Biochemist: What surface does the binder cover? The target is a bacterial DUF6922 domain-containing protein, possibly one domain of it, and the binder is an antibody Fv.

Target: MSNRKVPLPELLRPLFWDTDFDHLRIPDHKQYIIERVLEYGDDEAVRWLWHTFGPSAIADVVRRSRAISPNTANLWALVLSIPREDIRCFSRHFRTTSKSF

Starting design: VH: EVKLEESGGGLVQPGGSMKLSCVASGFPFGFARMNWVRQSPEKGLEWVAEIFIKRNNYGTHYAESVKGRFTISRDDSKSSVYLQMNNLRPEDTGIYYCTRDDLDALYYWGQGTLVTVSA VL: DIVLTQSPASLAVSLGQRATISCRASESVEDYGYTDLNWFQQKPGQPPKLLIYSASVLASGVPARFSGSGSGTDFSLNIHPMEEDDIAMYFCQQSFSDPFTFGGGTKLEIK

This is the structural model for those sequences.
């Protein structure tokens, strides 16, 4: 069984307006795809994401991503039960004196 | 076509100040994370600073060597990113590149602007 | 900070042969098989140009004779066949951990 590179479904095209969508592949761009869908995706895109990668892979991106917004990180930390101290995004975007979520 | 064009470099004495500009075109600038990277013969390529987008509250990060002296900023209405450099040191000498993040990589680079800090 | 050590510092390769450049990270730059290790080419008087990102993914417009491989801490850039256009400096770079860091570079020449 080969480890094939799978293109993205067309329903996702509107989410990748600033890059070459037709060259995105699973698994090559996994982190980038997950970040973009979490940040900008609708219910259909999120459902696709969950079925394609699963909650564990999504949680790892939420923990490690430097790029997702604090609002997105907070939402998905609640959904996936991720402690705030595990999320890289919060350490990069919040100081001890900044407002809390 | 993505274009990044730096300006503002030149000769400055130690302790001086300088502001670099980078004008961008060919992409939706307000959705792009932007960086400054510098290069010198002595230290090679060094990441200097990054600035995030509005959704990330325009968060900024700096290399330890420039914290407190350098300030990255952006003006989305002018498609521009800036680097204010204060209290310059000889080790800040180098070519300063403006870069645009795409696909979670430093994908697009300008031609660079030379900063020389010399007595 | 993650230190990236490139080897060799300089390499001369005959036209048509294979050039291999190594990058070793002081700690892993990989999580769940997704790797934040990139390769850049820089020709004299030009800015760096992205060749490879995520260890093995070719950037747009980069010829298929370039390839990247490796995992964890050990990575390689391969150029086969070597062409005159490939005379340049080559740098690895990681975005896995803050701050981003670059390797010291490898100078590639025609033998």
């Amino acid at each position: 069984m080969s480890n094939r590179k799978v293109p993205l479904p067309e329903l996702l095209r509107p989410l990748f307006w600033d890059t070459d969508f037709d060259h995105l592949r699973i698994p090559d761009h996994k982190q980038y795809i997950i970040e973009r869908v979490l940040e900008y995706g609708d219910d259909e895109a999120v459902r696709w994401l969950w079925h394609t990668f699963g909650p564990s892979a999504i949680a790892d991106v939420v923990r490690r991503s430097r790029a997702i917004s604090p609002n997105t990180a907070n939402l998905w930390a609640l959904v996936l039960s991720i402690p705030r101290e595990d999320i890289r995004c919060f350490s990069r975007h919040f100081r001890t004196t900044s407002k809390s979520f | 076509e993505v274009k990044l064009e730096e300006s503002g470099g030149g000769l400055v004495q130690p302790g001086g100040s300088m502001k670099l500009s980078c004008v961008a075109s060919g992409f939706p600038f307000g959705f792009a994370r932007m960086n400054w990277v510098r290069q010198s013969p002595e230290k090679g390529l060094e990441w200097v600073a990054e600035i995030f987008i509005k959704r990330n509250n325009y968060g900024t990060h700096y290399a330890e060597s420039v914290k407190g002296r350098f300030t990255i900023s952006r003006d989305d209405s002018k498609s521009s990113v800036y680097l204010q450099m204060n209290n310059l040191r000889p080790e800040d000498t180098g070519i300063y590149y403006c870069t645009r993040d795409d696909l979670d990589a430093l994908y697009y680079w300008g031609q660079g602007t030379l900063v020389t800090v010399s007595a | 900070d993650i230190v990236l050590t490139q080897s060799p510092a300089s390499l001369a390769v005959s036209l048509g042969q294979r050039a291999t450049i190594s990058c070793r990270a002081s700690e892993s730059v990989e999580d769940y098989g997704y790797t934040d290790l990139n390769w850049f080419q820089q020709k004299p008087g030009q800015p760096p140009k992205l060749l490879i990102y995520s260890a093995s993914v070719l950037a747009s417009g980069v010829p298929a004779r370039f390839s990247g491989s490796g995992s964890g801490t050990d990575f390689s850039l391969n150029i086969h066949p070597m062409e005159e256009d490939d005379i340049a400096m080559y740098f690895c770079q990681q975005s896995f951990s803050d701050p981003f860091t670059f390797g010291g570079g490898t100078k590639l020449e025609i033998k």

Structural biologist: It covers a patch of helices and loops. The heavy chain lies over Trp17 to Thr19, Tyr32, Glu35 and Glu39, the light chain meets Asp28, His29, Arg64 and Arg88, and both reach Arg66. Target residues have no prefix, while binder residues take H: or L:, numbered sequentially along each chain. All structures and outcomes here are computed, so what I say about binding is prediction, not measurement.

Biochemist: Each step is compared with the best design so far, the incumbent. How does H:p.Leu103Ala fare?

Structural biologist: It ranks far worse. The leucine, in CDR-H3, rests against Thr19 and Tyr32, and the alanine variant has no reliable pose. A methyl group is probably too small to cover that surface.

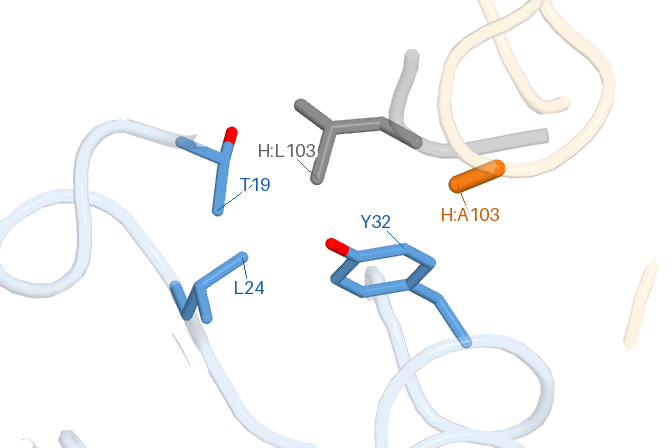
H:p.Leu103Ala overlaid on the earlier pose near Thr19 and Tyr32, with the old side chain gray, the new one orange and target residues blue. Each close-up shows one of several predicted models, with close polar atoms joined by dashes; only those that persist from model to model count as bonds in the text.

Biochemist: What about L:p.Tyr34Phe in CDR-L1?

Structural biologist: It ranks about level, so the tyrosine stays. Tyrosine touches Gln31, while phenylalanine also reaches Lys30, Asp60, Val61 and Arg64. The hydroxyl seems dispensable, and the wider contact brings no predicted gain.

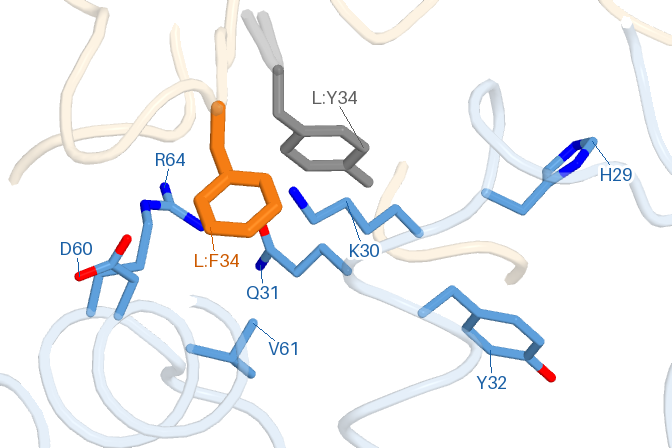
L:p.Tyr34Phe with Lys30, Gln31, Asp60, Val61 and Arg64.

Biochemist: And L:p.Phe96Gln in CDR-L3?

Structural biologist: That is computed to be strongly unfavorable. The phenylalanine lies against Arg64, with backbone hydrogen bonds to Arg64 and Arg88. Glutamine gives no dependable placement. It has the same backbone, so I suspect the ring matters, perhaps by supporting the loop.

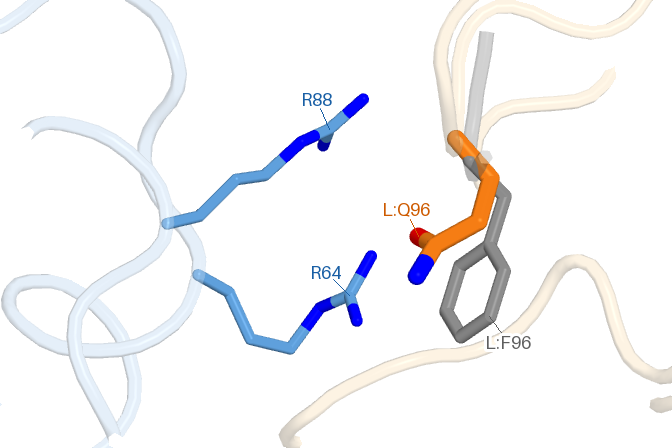
L:p.Phe96Gln superimposed on the earlier pose, with Arg64 and Arg88.

Biochemist: Next door, what does L:p.Ser97Phe do?

Structural biologist: The variant ranks much worse. Serine only grazes Arg88, yet with phenylalanine the docking becomes uncertain. So faint a contact explains little, though a bulky ring might crowd the loop.

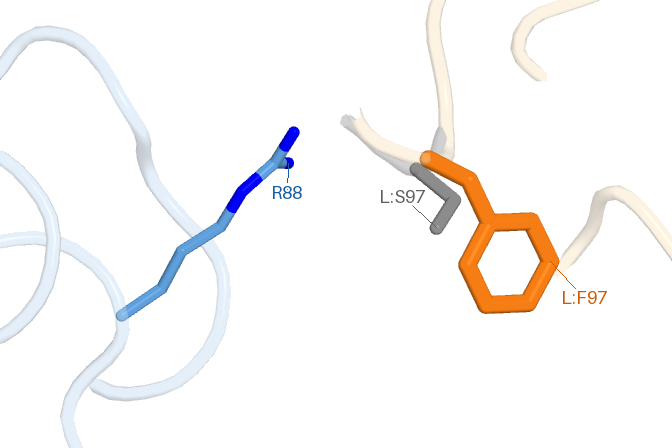
L:p.Ser97Phe beside Arg88, laid onto the earlier pose.

Biochemist: Back in CDR-H3, how does H:p.Asp104Ala come out?

Structural biologist: It is computed to be highly unfavorable. The aspartate sits near Glu35, a like charge, but alanine leaves no trustworthy pose. Removing the repulsion is apparently not enough, and the site may need a polar group.

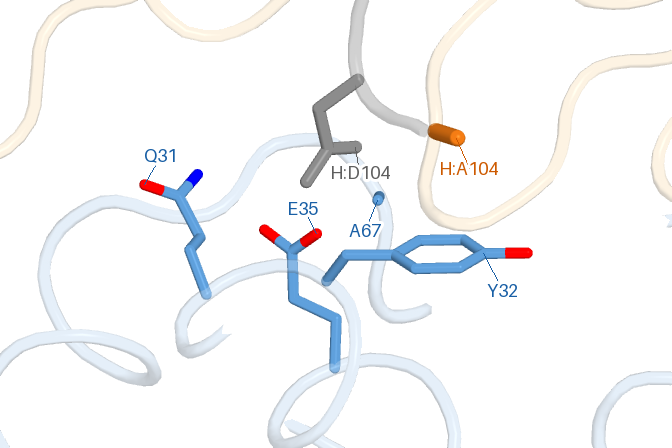
H:p.Asp104Ala with Gln31, Tyr32, Glu35 and Ala67.

Biochemist: What happens with the framework edit L:p.Tyr53Arg?

Structural biologist: It ranks far below the incumbent. Tyrosine both leans on His29 and hydrogen-bonds to it, whereas the arginine variant cannot be placed with confidence. A flexible, charged chain probably cannot stand in for a ring and hydroxyl.

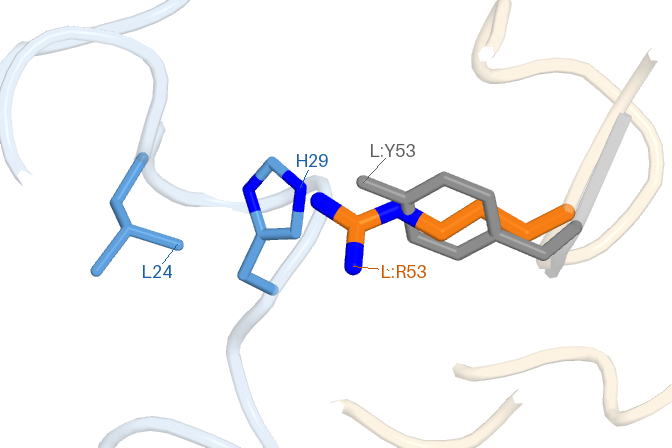
L:p.Tyr53Arg on the earlier pose, with Leu24 and His29.

Biochemist: And H:p.Arg100Tyr in CDR-H3?

Structural biologist: This is computed to be very unfavorable. Arginine hydrogen-bonds to the backbone of Asp18, and tyrosine yields no convincing complex. The long reach and donor groups of arginine may be what that backbone needs.

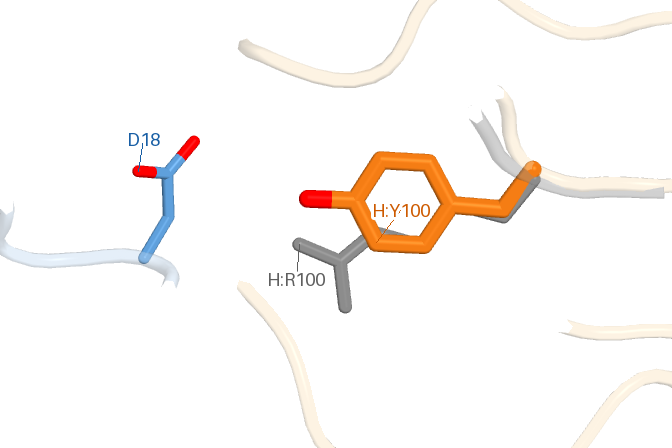
H:p.Arg100Tyr overlaid on the earlier pose near Asp18.

Biochemist: What does H:p.Asp104Asn give?

Structural biologist: It ranks better and becomes the incumbent. Where aspartate faced Glu35 with the same charge, asparagine hydrogen-bonds to it. The amide keeps roughly the same size and supplies a donor, which alanine lacks, and that plausibly explains the difference.

The pose also shifts. H:His61 trades Arg92 for Phe94, and L:Tyr32 and L:Tyr34 come to rest on Arg64. The salt bridges from H:Glu50 to Arg92 and from L:Asp98 to Arg88 are lost, so the gain may reflect more than the local bond.

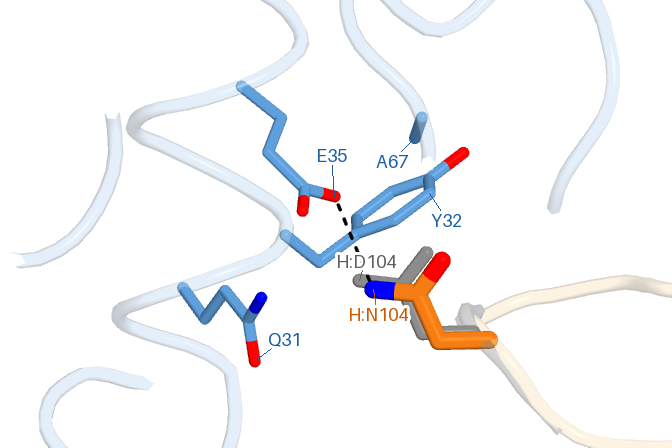
H:p.Asp104Asn with Gln31, Tyr32, Glu35 and Ala67.

Biochemist: With H:Asn104 carried forward, how does L:p.Asp31Tyr do?

Structural biologist: It ranks much worse. This CDR-L1 aspartate sits against Arg64 and forms a salt bridge with it, while tyrosine leaves the pose unresolved. Losing the charge is a likely cause, though added bulk could contribute.

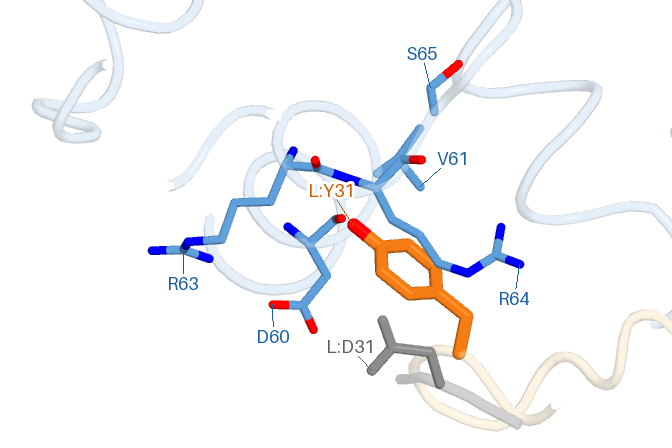
L:p.Asp31Tyr superimposed on the earlier pose, with Asp60, Arg63 and Arg64.

Biochemist: What about H:p.Arg100Ile?

Structural biologist: That step is computed to be strongly unfavorable. Isoleucine's side chain cannot make the hydrogen bond to the Asp18 backbone, and no reliable pose emerges. Together with the tyrosine result, this suggests a need for arginine's reach and chemistry.

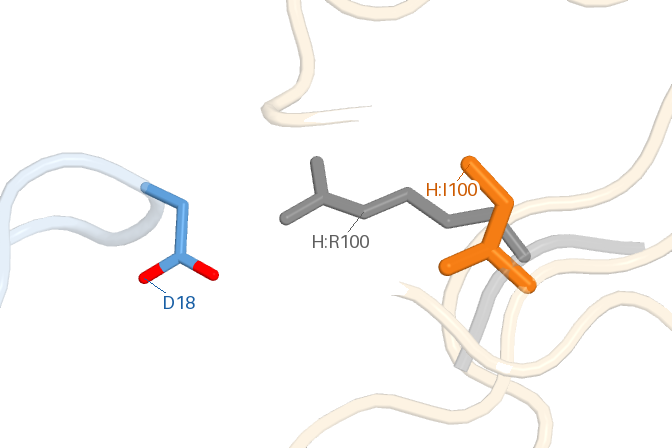
H:p.Arg100Ile near Asp18, laid onto the earlier pose.

Biochemist: And L:p.Tyr53Met?

Structural biologist: It too ranks far worse. Methionine lacks the ring and hydroxyl that engage His29, and the placement turns uncertain. Neither a charged nor a hydrophobic flexible chain serves, so tyrosine's shape and bonding probably matter.

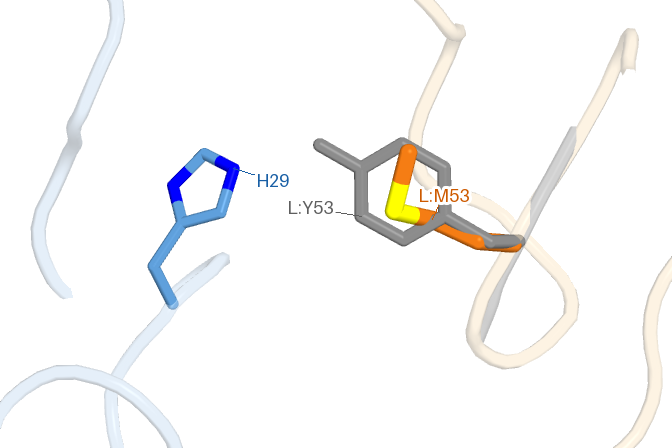
L:p.Tyr53Met on the earlier pose, with His29.

Biochemist: In CDR-L2, how does L:p.Val57Lys fare?

Structural biologist: The edit is computed to be highly unfavorable. Valine nestles against Asp28. Lysine could in principle pair with that acid, but the variant has no dependable pose. A compact side chain may simply fit better.

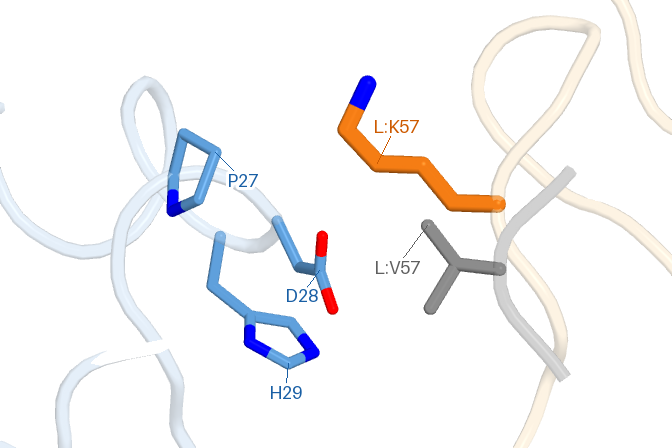
L:p.Val57Lys with Pro27, Asp28 and His29.

Biochemist: What comes of H:p.Leu103Glu?

Structural biologist: It ranks far behind the incumbent, where leucine touches Thr19, His29 and Tyr32. Glutamate gives no credible docking. Burying a charge there is probably costly, and with alanine also faring badly, the site seems to need nonpolar bulk.

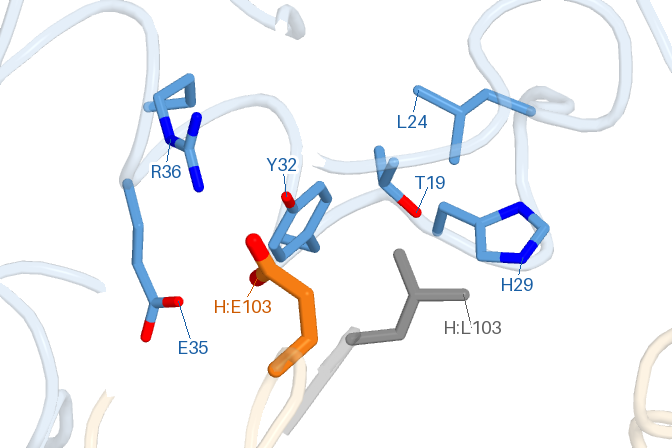
H:p.Leu103Glu overlaid on the earlier pose, with Thr19, His29, Tyr32 and Glu35.

Biochemist: And its neighbor, with H:p.Asp102His?

Structural biologist: This is computed to be favorable, and it becomes the incumbent. Aspartate hydrogen-bonds to Thr19. Histidine keeps a hydrogen bond there and also lays its ring against the threonine, and that added packing may account for the gain.

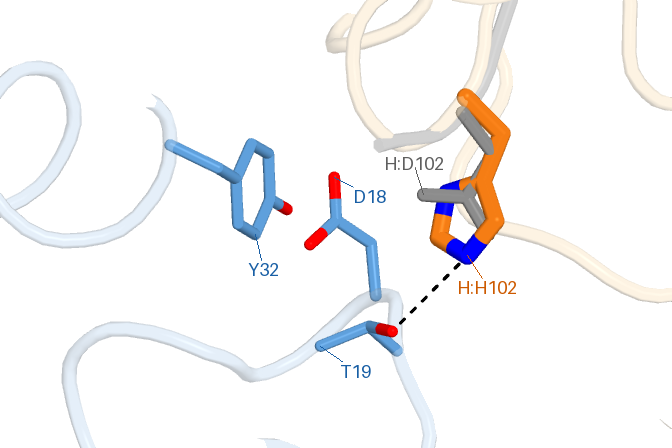
H:p.Asp102His with Asp18, Thr19 and Tyr32.

Biochemist: With H:His102 and H:Asn104 in place, what does H:p.Phe52Tyr do?

Structural biologist: It ranks worse. By now this CDR-H2 phenylalanine only brushes Arg66. Tyrosine presses against Arg66 and hydrogen-bonds to its backbone, but L:Tyr34 loses contact with Arg64. That loss might outweigh the local gain, though the contacts do not settle it.

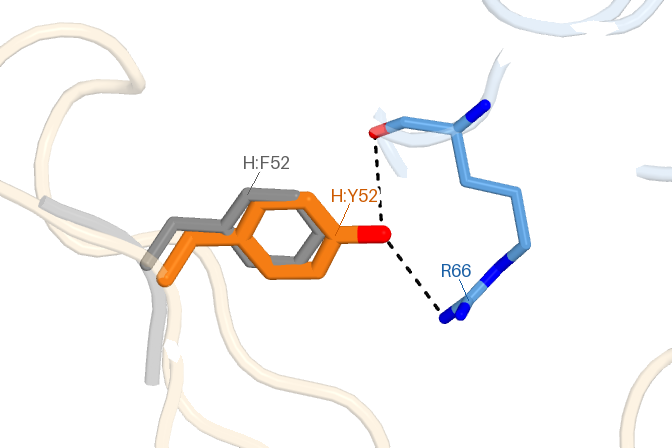
H:p.Phe52Tyr beside Arg66.

Biochemist: How about L:p.Phe100Gly in CDR-L3?

Structural biologist: It is computed to be unfavorable. Phenylalanine rests on Arg66, whereas glycine keeps no lasting contact with the target, and the pose moves. The ring probably gives the arginine a surface to lie on.

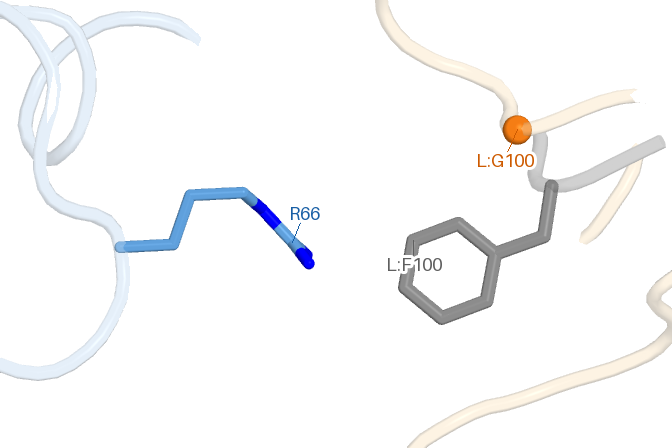
L:p.Phe100Gly beside Arg66.

Biochemist: And H:p.His102Asn?

Structural biologist: That ranks far worse. Histidine's hydrogen bond and packing with Thr19 give way to faint contacts with Asp18, Thr19 and Tyr32. Aspartate made the bond despite its similar size, so polarity alone seems insufficient, and the bond's geometry may be decisive.

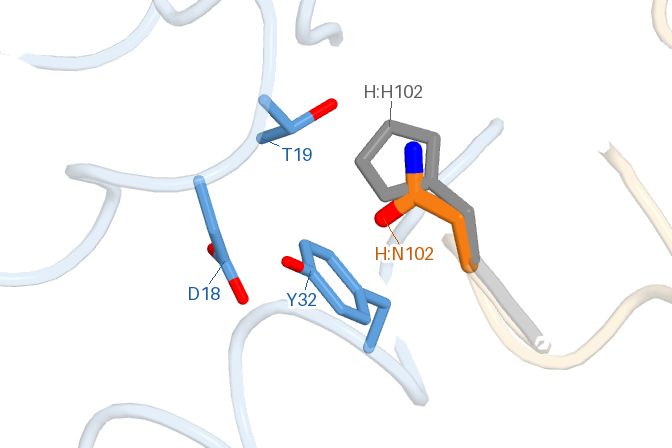
H:p.His102Asn with Asp18, Thr19 and Tyr32.

Biochemist: Which design comes out best overall?

Structural biologist: The one carrying H:p.Asp104Asn and H:p.Asp102His. It ranks far better than the start, and its interface is predicted with confidence.

Final design: VH: EVKLEESGGGLVQPGGSMKLSCVASGFPFGFARMNWVRQSPEKGLEWVAEIFIKRNNYGTHYAESVKGRFTISRDDSKSSVYLQMNNLRPEDTGIYYCTRDHLNALYYWGQGTLVTVSA VL: DIVLTQSPASLAVSLGQRATISCRASESVEDYGYTDLNWFQQKPGQPPKLLIYSASVLASGVPARFSGSGSGTDFSLNIHPMEEDDIAMYFCQQSFSDPFTFGGGTKLEIK

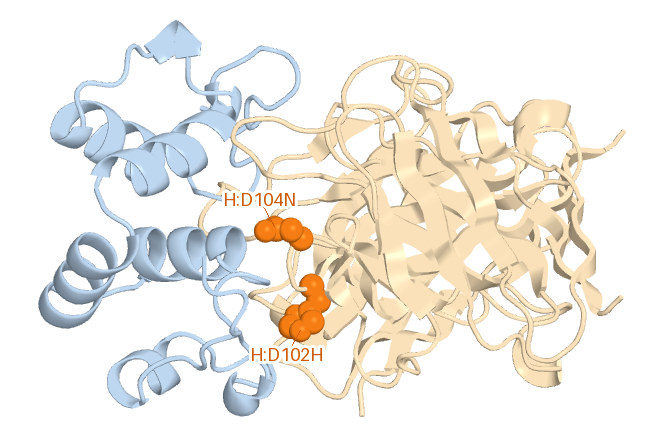
The final complex, with the target pale blue, the binder pale orange and the side chains that differ from the start as orange spheres.

Biochemist: So what does this target want from a binder?

Structural biologist: In CDR-H3, the predictions favor H:Arg100 reaching the Asp18 backbone, H:His102 bonding to and covering Thr19, nonpolar H:Leu103 against His29 and Tyr32, and a neutral donor, H:Asn104, facing Glu35.

On the light chain they favor acidic L:Asp31 at Arg64, L:Tyr53 at His29, compact L:Val57 at Asp28, and rings at L:Phe96 and L:Phe100. Phenylalanine does about as well as L:Tyr34. The modelled interface also includes H:Pro28 and H:Phe31 on Trp17, and salt bridges from H:Arg55 to Glu39, H:Glu50 to Arg66 and L:Asp36 to Arg64, though no step tests these.

The predictions argue against an acid or alanine opposite Glu35, shrinking or charging H:Leu103, asparagine for H:His102, a ring at L:Ser97, lysine at L:Val57 and a hydroxyl on H:Phe52. They favor edits that preserve an existing bond or relieve a charge conflict while keeping the fit, and extra contacts alone do not ensure a better rank.